Biochemist: What is the target?

Structural biologist: It is a CheW-like domain-containing protein from Oxalobacteraceae, and our sequence may be just one domain of it. The site is mostly strands and loops, mixing hydrophobic side chains with charged ones.

Biochemist: The target sequence is: MKLIEFKCQDHRFGLPIACVRRALLSAQPTVLPGAPEVVLGVLNIGSEVITIIDFRRRIGLPGGAIDTSQRLIIVELANCSVGFLVDDVLGITDRDVCGLADVPQQLAGADFVKAIIRLDDGLCIILDPERFLFEDEIALLRNALGAA

The starting design, a 93-residue minibinder, is: DAFEKLVNKIFNINSFRQEVLTRGKTKLVLGIDIDLRKRRIEVYLRLYDENNNILGSLLLGVYDEDGESKEVSEEFFAKKAKSFPDIETLRAR

Predicted complex (target, then binder):
Amino acid sequence: MKLIEFKCQDHRFGLPIACVRRALLSAQPTVLPGAPEVVLGVLNIGSEVITIIDFRRRIGLPGGAIDTSQRLIIVELANCSVGFLVDDVLGITDRDVCGLADVPQQLAGADFVKAIIRLDDGLCIILDPERFLFEDEIALLRNALGAA
Amino acid sequence: DAFEKLVNKIFNINSFRQEVLTRGKTKLVLGIDIDLRKRRIEVYLRLYDENNNILGSLLLGVYDEDGESKEVSEEFFAKKAKSFPDIETLRAR
């Protein structure tokens, strides 16, 4: 399984490379009034307006000021593209699925966790990007984009 | 895969995240945009204000696996930074 791997604080995550379009420097998004709290705003990337998601806040970590050391990962979803603000991009890795671990029960309600791979030095949490926004957040975002 | 090896080489070059030049309240940063679908890499200068808003960008080069860069390294990007126009020239764009 080919992944783009990235980190958020001390945690390692992976996205299936087939859904990843771009990786680039972070920048301050334009605030989108009325958007869900997990949405930092929008950026104009490649002549496309991209919604930027605060990955830290989505996984239950405190947000913070955007730092130029951070990266944006542009992910192509079924109906749109979104940007994830992450702390660092680690690279493209081919992971053996034989090392899959059970999803811990404390993560059972986190629909965006697709799988977990055990590594020698920790875990790699594989994400399902299609499940990263909740239905109420999608509705808020749609209304905010329409009012703008 | 030669493109993926190039991309991983780029991710290991941490100095690309460094400010190249700070003049007063503005930052000039050497940046890289990796397009995984088009299998293309863009190298650019980006001008930020003190709040990290984008003031402008100057495209320095476009690379892919067919027109591969001879070397993607800290020395390569430092050399490009020394040849950059000043902040006033970038601001005019």

How do they fit together?

Structural biologist: The binder's second strand and the loop after it pair with the target backbone at Arg21 and Ala23. Its first helix lies against target Ile92, and binder Asn52 reaches target Gln28. All the structures are computed, and each mutation's effect is inferred from those predictions rather than measured.

Biochemist: What does Asn8Phe + Arg37Trp do?

Structural biologist: Predicted affinity is lower, so the starting sequence remains the working design. Binder Asn8, in the first helix, packs against target Ile92 and hydrogen-bonds to its backbone, whereas Phe only grazes it. Binder Arg37, in a loop, forms a salt bridge with target Glu76, though it lies near the like-charged Arg21. Trp packs against both and hydrogen-bonds to the target's Val20 backbone, but cannot keep the salt bridge. Either lost polar contact could be responsible.

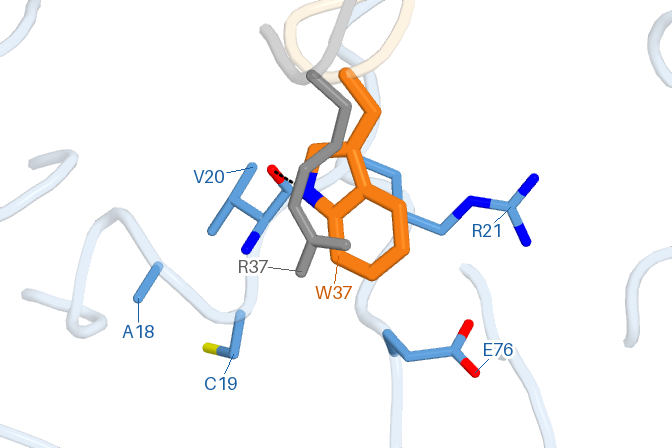
Arg37Trp with target Val20, Arg21 and Glu76, showing the old side chain in gray, the new one in orange and target residues in blue. Each close-up shows one of several predicted models, with close polar atoms joined by dashes; some don't hold up in repeat predictions, and the text doesn't count them.

Biochemist: And Ile34Val + Leu36Phe?

Structural biologist: This variant is predicted to bind better and becomes the working design. In the binder's second strand, Val34 keeps the backbone pairing with target Ala23. In the following loop, Leu36 packs only on target Val20, while Phe also reaches Ile4, Ile17, Arg21, Arg22 and Ile92, retaining the backbone bond to Arg21. Binder Phe16 and Arg17 also gain hydrogen bonds to target Arg71 and Val89, respectively. The ring probably fills a largely hydrophobic pocket, though neither mutation is tested alone.

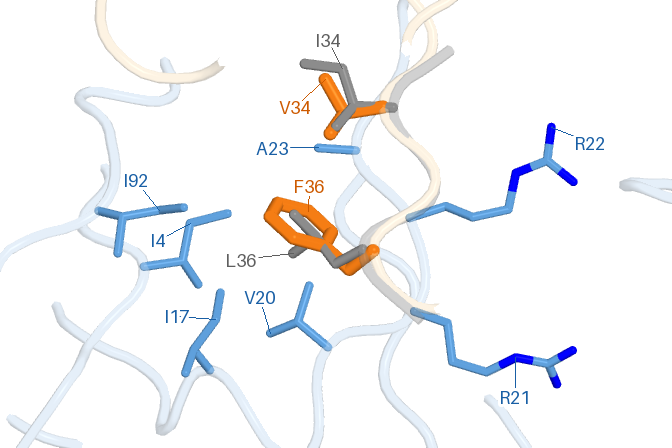
Leu36Phe and Ile34Val with target Ile4, Ile17, Val20, Arg21, Arg22, Ala23 and Ile92.

Biochemist: How does Phe16Pro + Ile32Pro fare?

Structural biologist: It scores below the working design and is dropped. The backbone of binder loop residue Phe16 hydrogen-bonds to target Arg71, a contact that disappears with Pro, as does the neighboring Arg17's bond to target Val89. Binder position 32 only skims target Ala23 to Leu25 either way. Proline restricts the backbone and lacks an amide hydrogen, so it may distort the loop, the second strand or both.

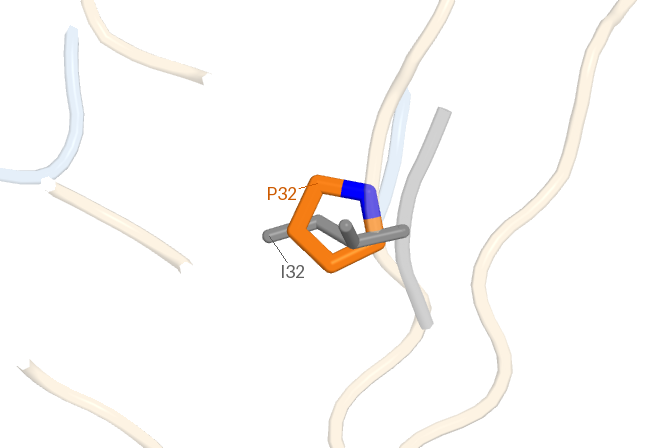
Ile32Pro, with no target residue close enough to be drawn.

Biochemist: What about Ile10Phe + Asn51His?

Structural biologist: Predicted binding is improved, and both mutations are carried forward. Binder position 10, in the first helix, has no consistent target contact before or after, and loop position 51 just brushes target Gln28 either way. Nearby, binder Phe11 regains packing on target Gly91, and binder Asn52 trades a hydrogen bond to the target's Ile66 backbone for one to Ser26. The benefit may be indirect, since the mutated residues' own contacts don't explain it.

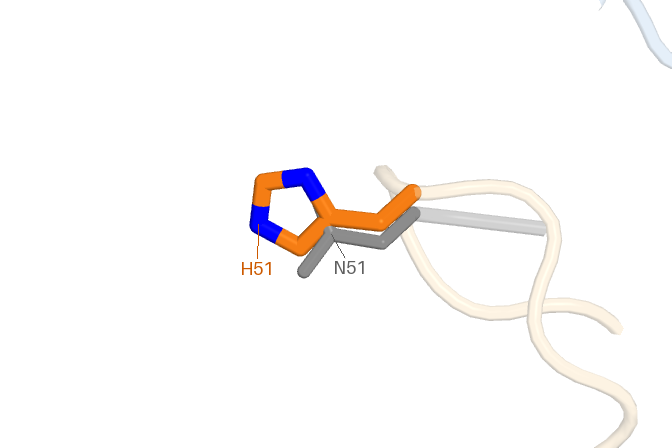
Asn51His, with no target residue near enough to appear.

Biochemist: What happens with Asp1Ser + Val29Leu?

Structural biologist: The pair is predicted to be neutral and is not kept. The binder's first residue hardly touches target Lys2 as either Asp or Ser. In the binder's second strand, Leu29 packs on target Leu25 and Thr68 just as Val does, so the extra carbon seems to add little.

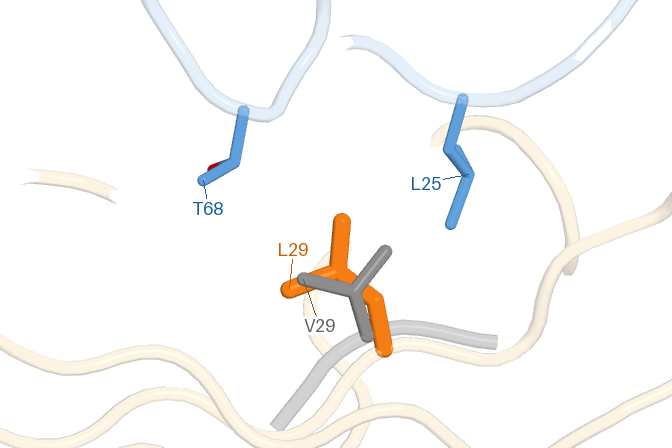
Val29Leu with target Leu25 and Thr68.

Biochemist: And Arg17Glu + Ile32Glu?

Structural biologist: Predicted affinity is lower, so the working design stands. Binder Arg17, in a loop, forms a salt bridge with target Asp88 and hydrogen-bonds to the Val89 backbone. Glu loses both, as one might expect of an acid facing another acid. Binder Glu32 gains a salt bridge with target Arg71 that Ile cannot make, but this apparently fails to compensate.

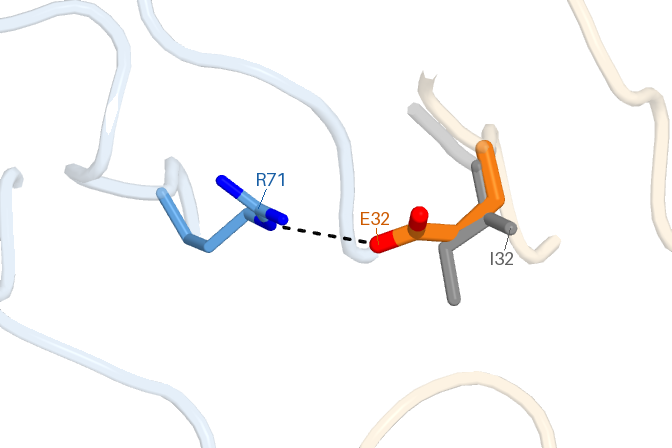
Ile32Glu with target Arg71.

Biochemist: What does Asn8Gly + Phe36Tyr do?

Structural biologist: It is predicted to bind far worse and is discarded. Binder Gly8 loses Asn's packing and hydrogen bond at target Ile92, and glycine tends to destabilize helices. Binder Tyr36 keeps most of Phe's contacts but loses target Ile17, and its hydroxyl may be unwelcome among hydrophobic side chains. The large drop could come from either mutation or both.

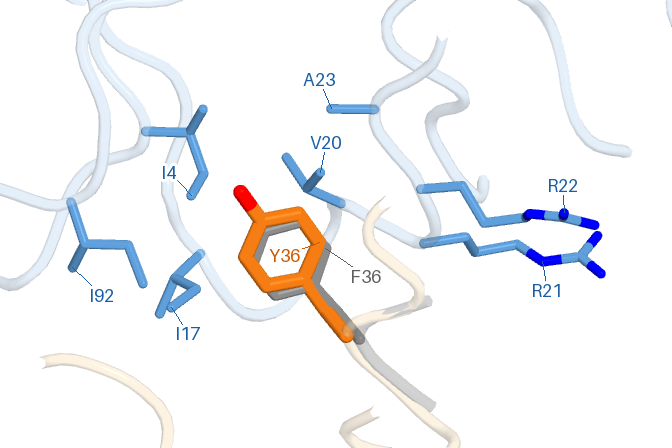
Phe36Tyr with target Ile4, Ile17, Val20, Arg21, Arg22, Ala23 and Ile92.

Biochemist: How about Asp33Leu + Asp35Glu?

Structural biologist: Predicted binding is reduced, so neither is kept. Both sit in the binder's second strand. Leu33 still packs on target Leu24 but gives up Asp's salt bridge with target Arg22. Glu35 forms its own bridge to Arg22, where Asp35 only packs. Binder Arg17 also loses its bridge to target Asp88, so moving the acid along the strand may disturb the wider fit.

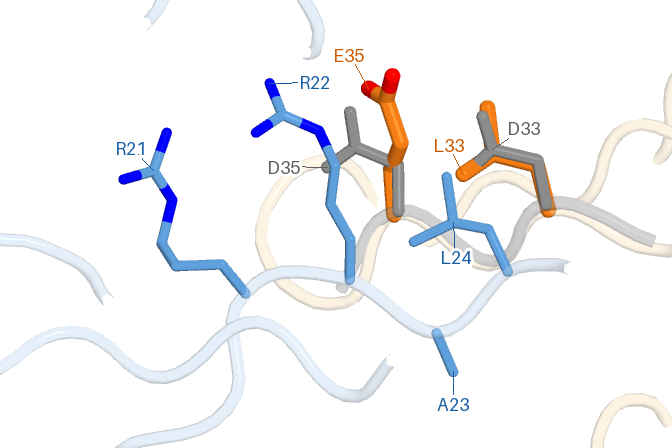
Asp33Leu and Asp35Glu with target Arg21, Arg22, Ala23 and Leu24.

Biochemist: And Gly31Phe alone?

Structural biologist: It is predicted to be deleterious, and Gly stays. Binder Gly31, in the second strand, scarcely reaches target Leu25, while Phe packs against it. However, binder Val29 loses target Thr68, and binder Asn52 loses target Ser26 and Ala27. The ring may crowd this area, though similar losses accompany neutral changes too.

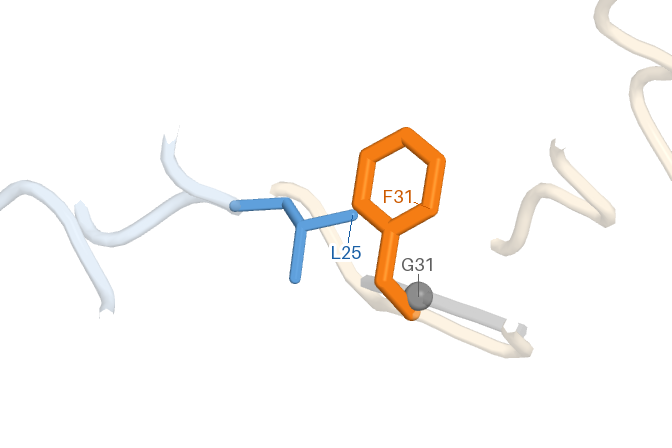
Gly31Phe with target Leu25.

Biochemist: What of Phe16Glu + Asp33Leu?

Structural biologist: This variant scores below the working design and is set aside. Binder Glu16 loses the backbone hydrogen bond to target Arg71 and makes no salt bridge in return. Binder Leu33 again gives up target Arg22, although binder Asp35 picks it up, and the bridge from binder Arg17 to target Asp88 goes again. Both variants with Leu33 are predicted to bind worse, which suggests that Asp matters there without isolating it.

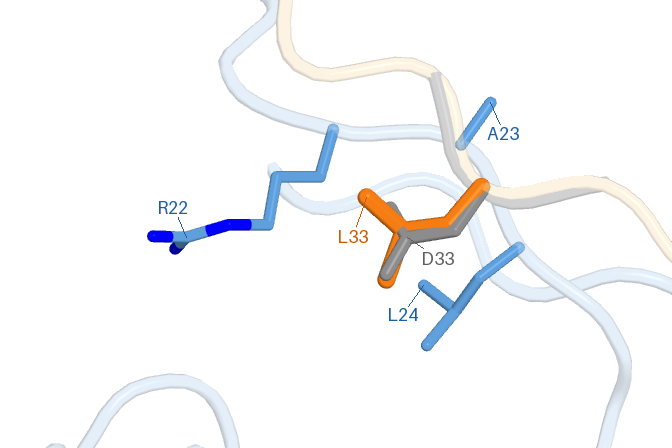
Asp33Leu with target Arg22, Ala23 and Leu24.

Biochemist: What does Val43Pro do?

Structural biologist: Predicted binding is essentially unchanged, and Val is retained. Binder position 43, in the third strand, has no lasting target contact as either residue. Proline often disrupts strands, but here the interface appears to absorb it with some reshuffling around target Leu25 and Thr68.

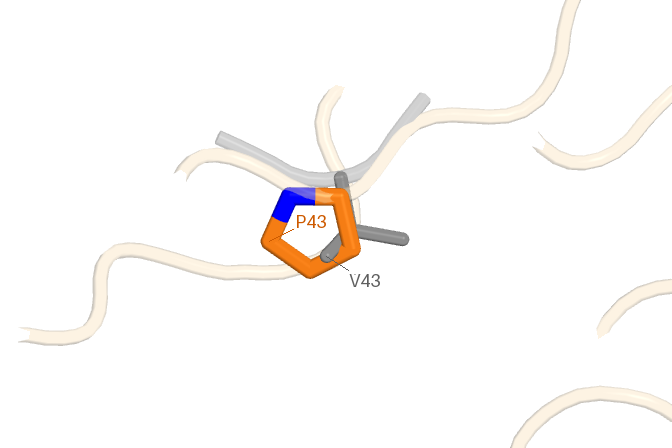
Val43Pro, with no target residue within drawing distance.

Biochemist: And Leu6Val?

Structural biologist: Predicted affinity is lower, so Leu stays. Neither side chain at this position in the binder's first helix consistently touches the target, and the only loss is binder Arg17's packing on target Asp88. The contacts explain little, but Val suits helices less well than Leu and may weaken the helix's support.

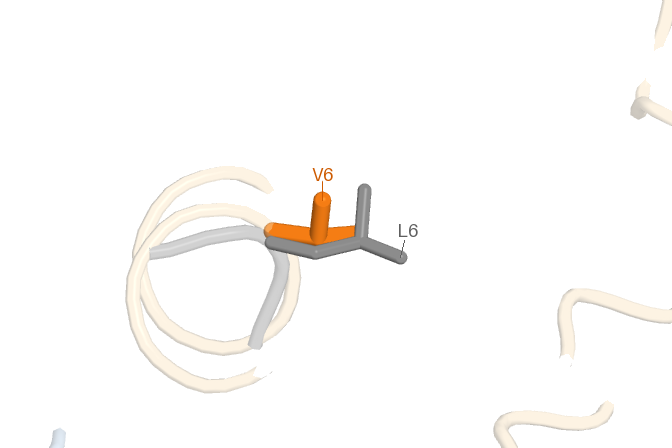
Leu6Val, with no target residue close enough to be shown.

Biochemist: How does Asn52Val fare?

Structural biologist: It is predicted to be beneficial and joins the working design. This binder loop residue gives up its hydrogen bond to target Ser26 but keeps its backbone pairing with Gln28. Its packing extends from target Ala27 and Ile66 to Asp67 and Thr68, and binder Asn53 now rests on target Gln28. A compact hydrophobic side chain seems to suit this patch between target loops better than an amide.

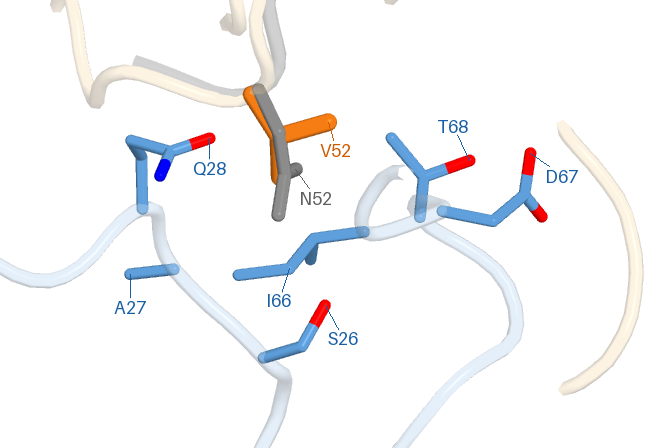
Asn52Val with target Ser26, Ala27, Gln28, Ile66, Asp67 and Thr68.

Biochemist: What about Lys5Glu + Gly31Ala?

Structural biologist: Predicted affinity is about the same, so neither is adopted. Binder position 5, in the first helix, stays clear of the target with either charge. Binder Ala31 packs on target Leu25 more than Gly does, while binder Arg46 loses that contact. A methyl group seems tolerable where the Phe ring is not.

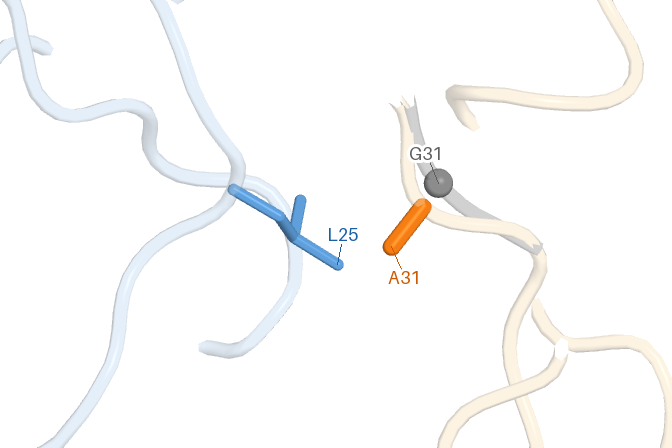
Gly31Ala with target Leu25.

Biochemist: And Tyr44Asp + Arg46Leu?

Structural biologist: It scores level with the working design, which stays as it is. Both original residues, in the binder's third strand, pack on target Leu25. Asp44 loses that contact while Leu46 maintains it, so Tyr44's packing looks dispensable, at least alongside Leu46.

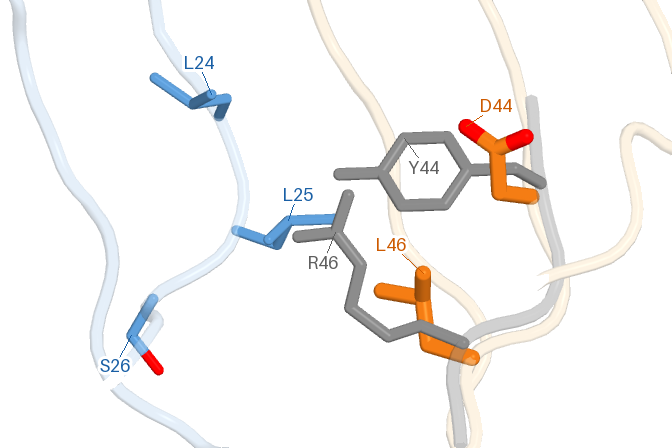
Arg46Leu and Tyr44Asp with target Leu24, Leu25 and Ser26.

Biochemist: Which design is best overall?

Structural biologist: The one carrying Ile10Phe + Ile34Val + Leu36Phe + Asn51His + Asn52Val. It is predicted to bind far better than the start, with a confidently modelled interface. Its sequence is: DAFEKLVNKFFNINSFRQEVLTRGKTKLVLGIDVDFRKRRIEVYLRLYDEHVNILGSLLLGVYDEDGESKEVSEEFFAKKAKSFPDIETLRAR

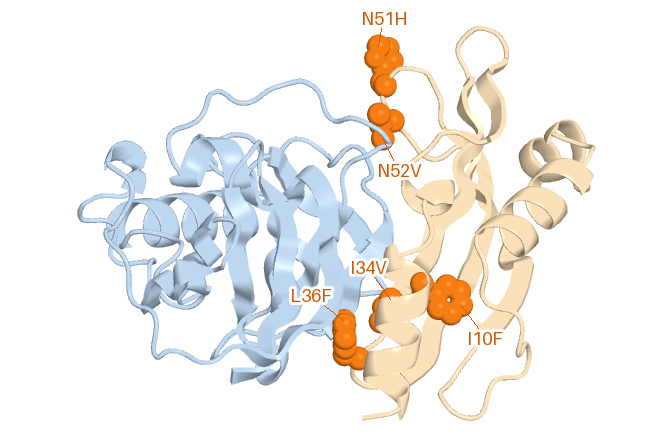
The final complex, with the target in pale blue, the binder in pale orange and side chains that differ from the start as orange spheres.

Biochemist: So what does this target want from a binder?

Structural biologist: The predictions favor backbone pairing from binder positions 34, 36 and 52 to target Ala23, Arg21 and Gln28, reinforced by hydrophobic packing. That means Phe36 in the pocket lined by target Ile4, Ile17, Val20 and Ile92, and Val52 against target Ala27 and Ile66 to Thr68.

They also favor keeping the binder's polar partners: Asn8 for the target's Ile92 backbone, Arg17 for Asp88, Asp33 for Arg22 and Arg37 for Glu76, though each is changed only in combination. Away from direct contact, they prefer Leu6 to Val, and favor Phe10 with His51 as a pair.

The predictions argue against a bulky ring at binder position 31 and, less cleanly, against Tyr36, replacing Phe16, or Pro or Glu at 32. A new contact seems to be of little use when it comes at the expense of established ones.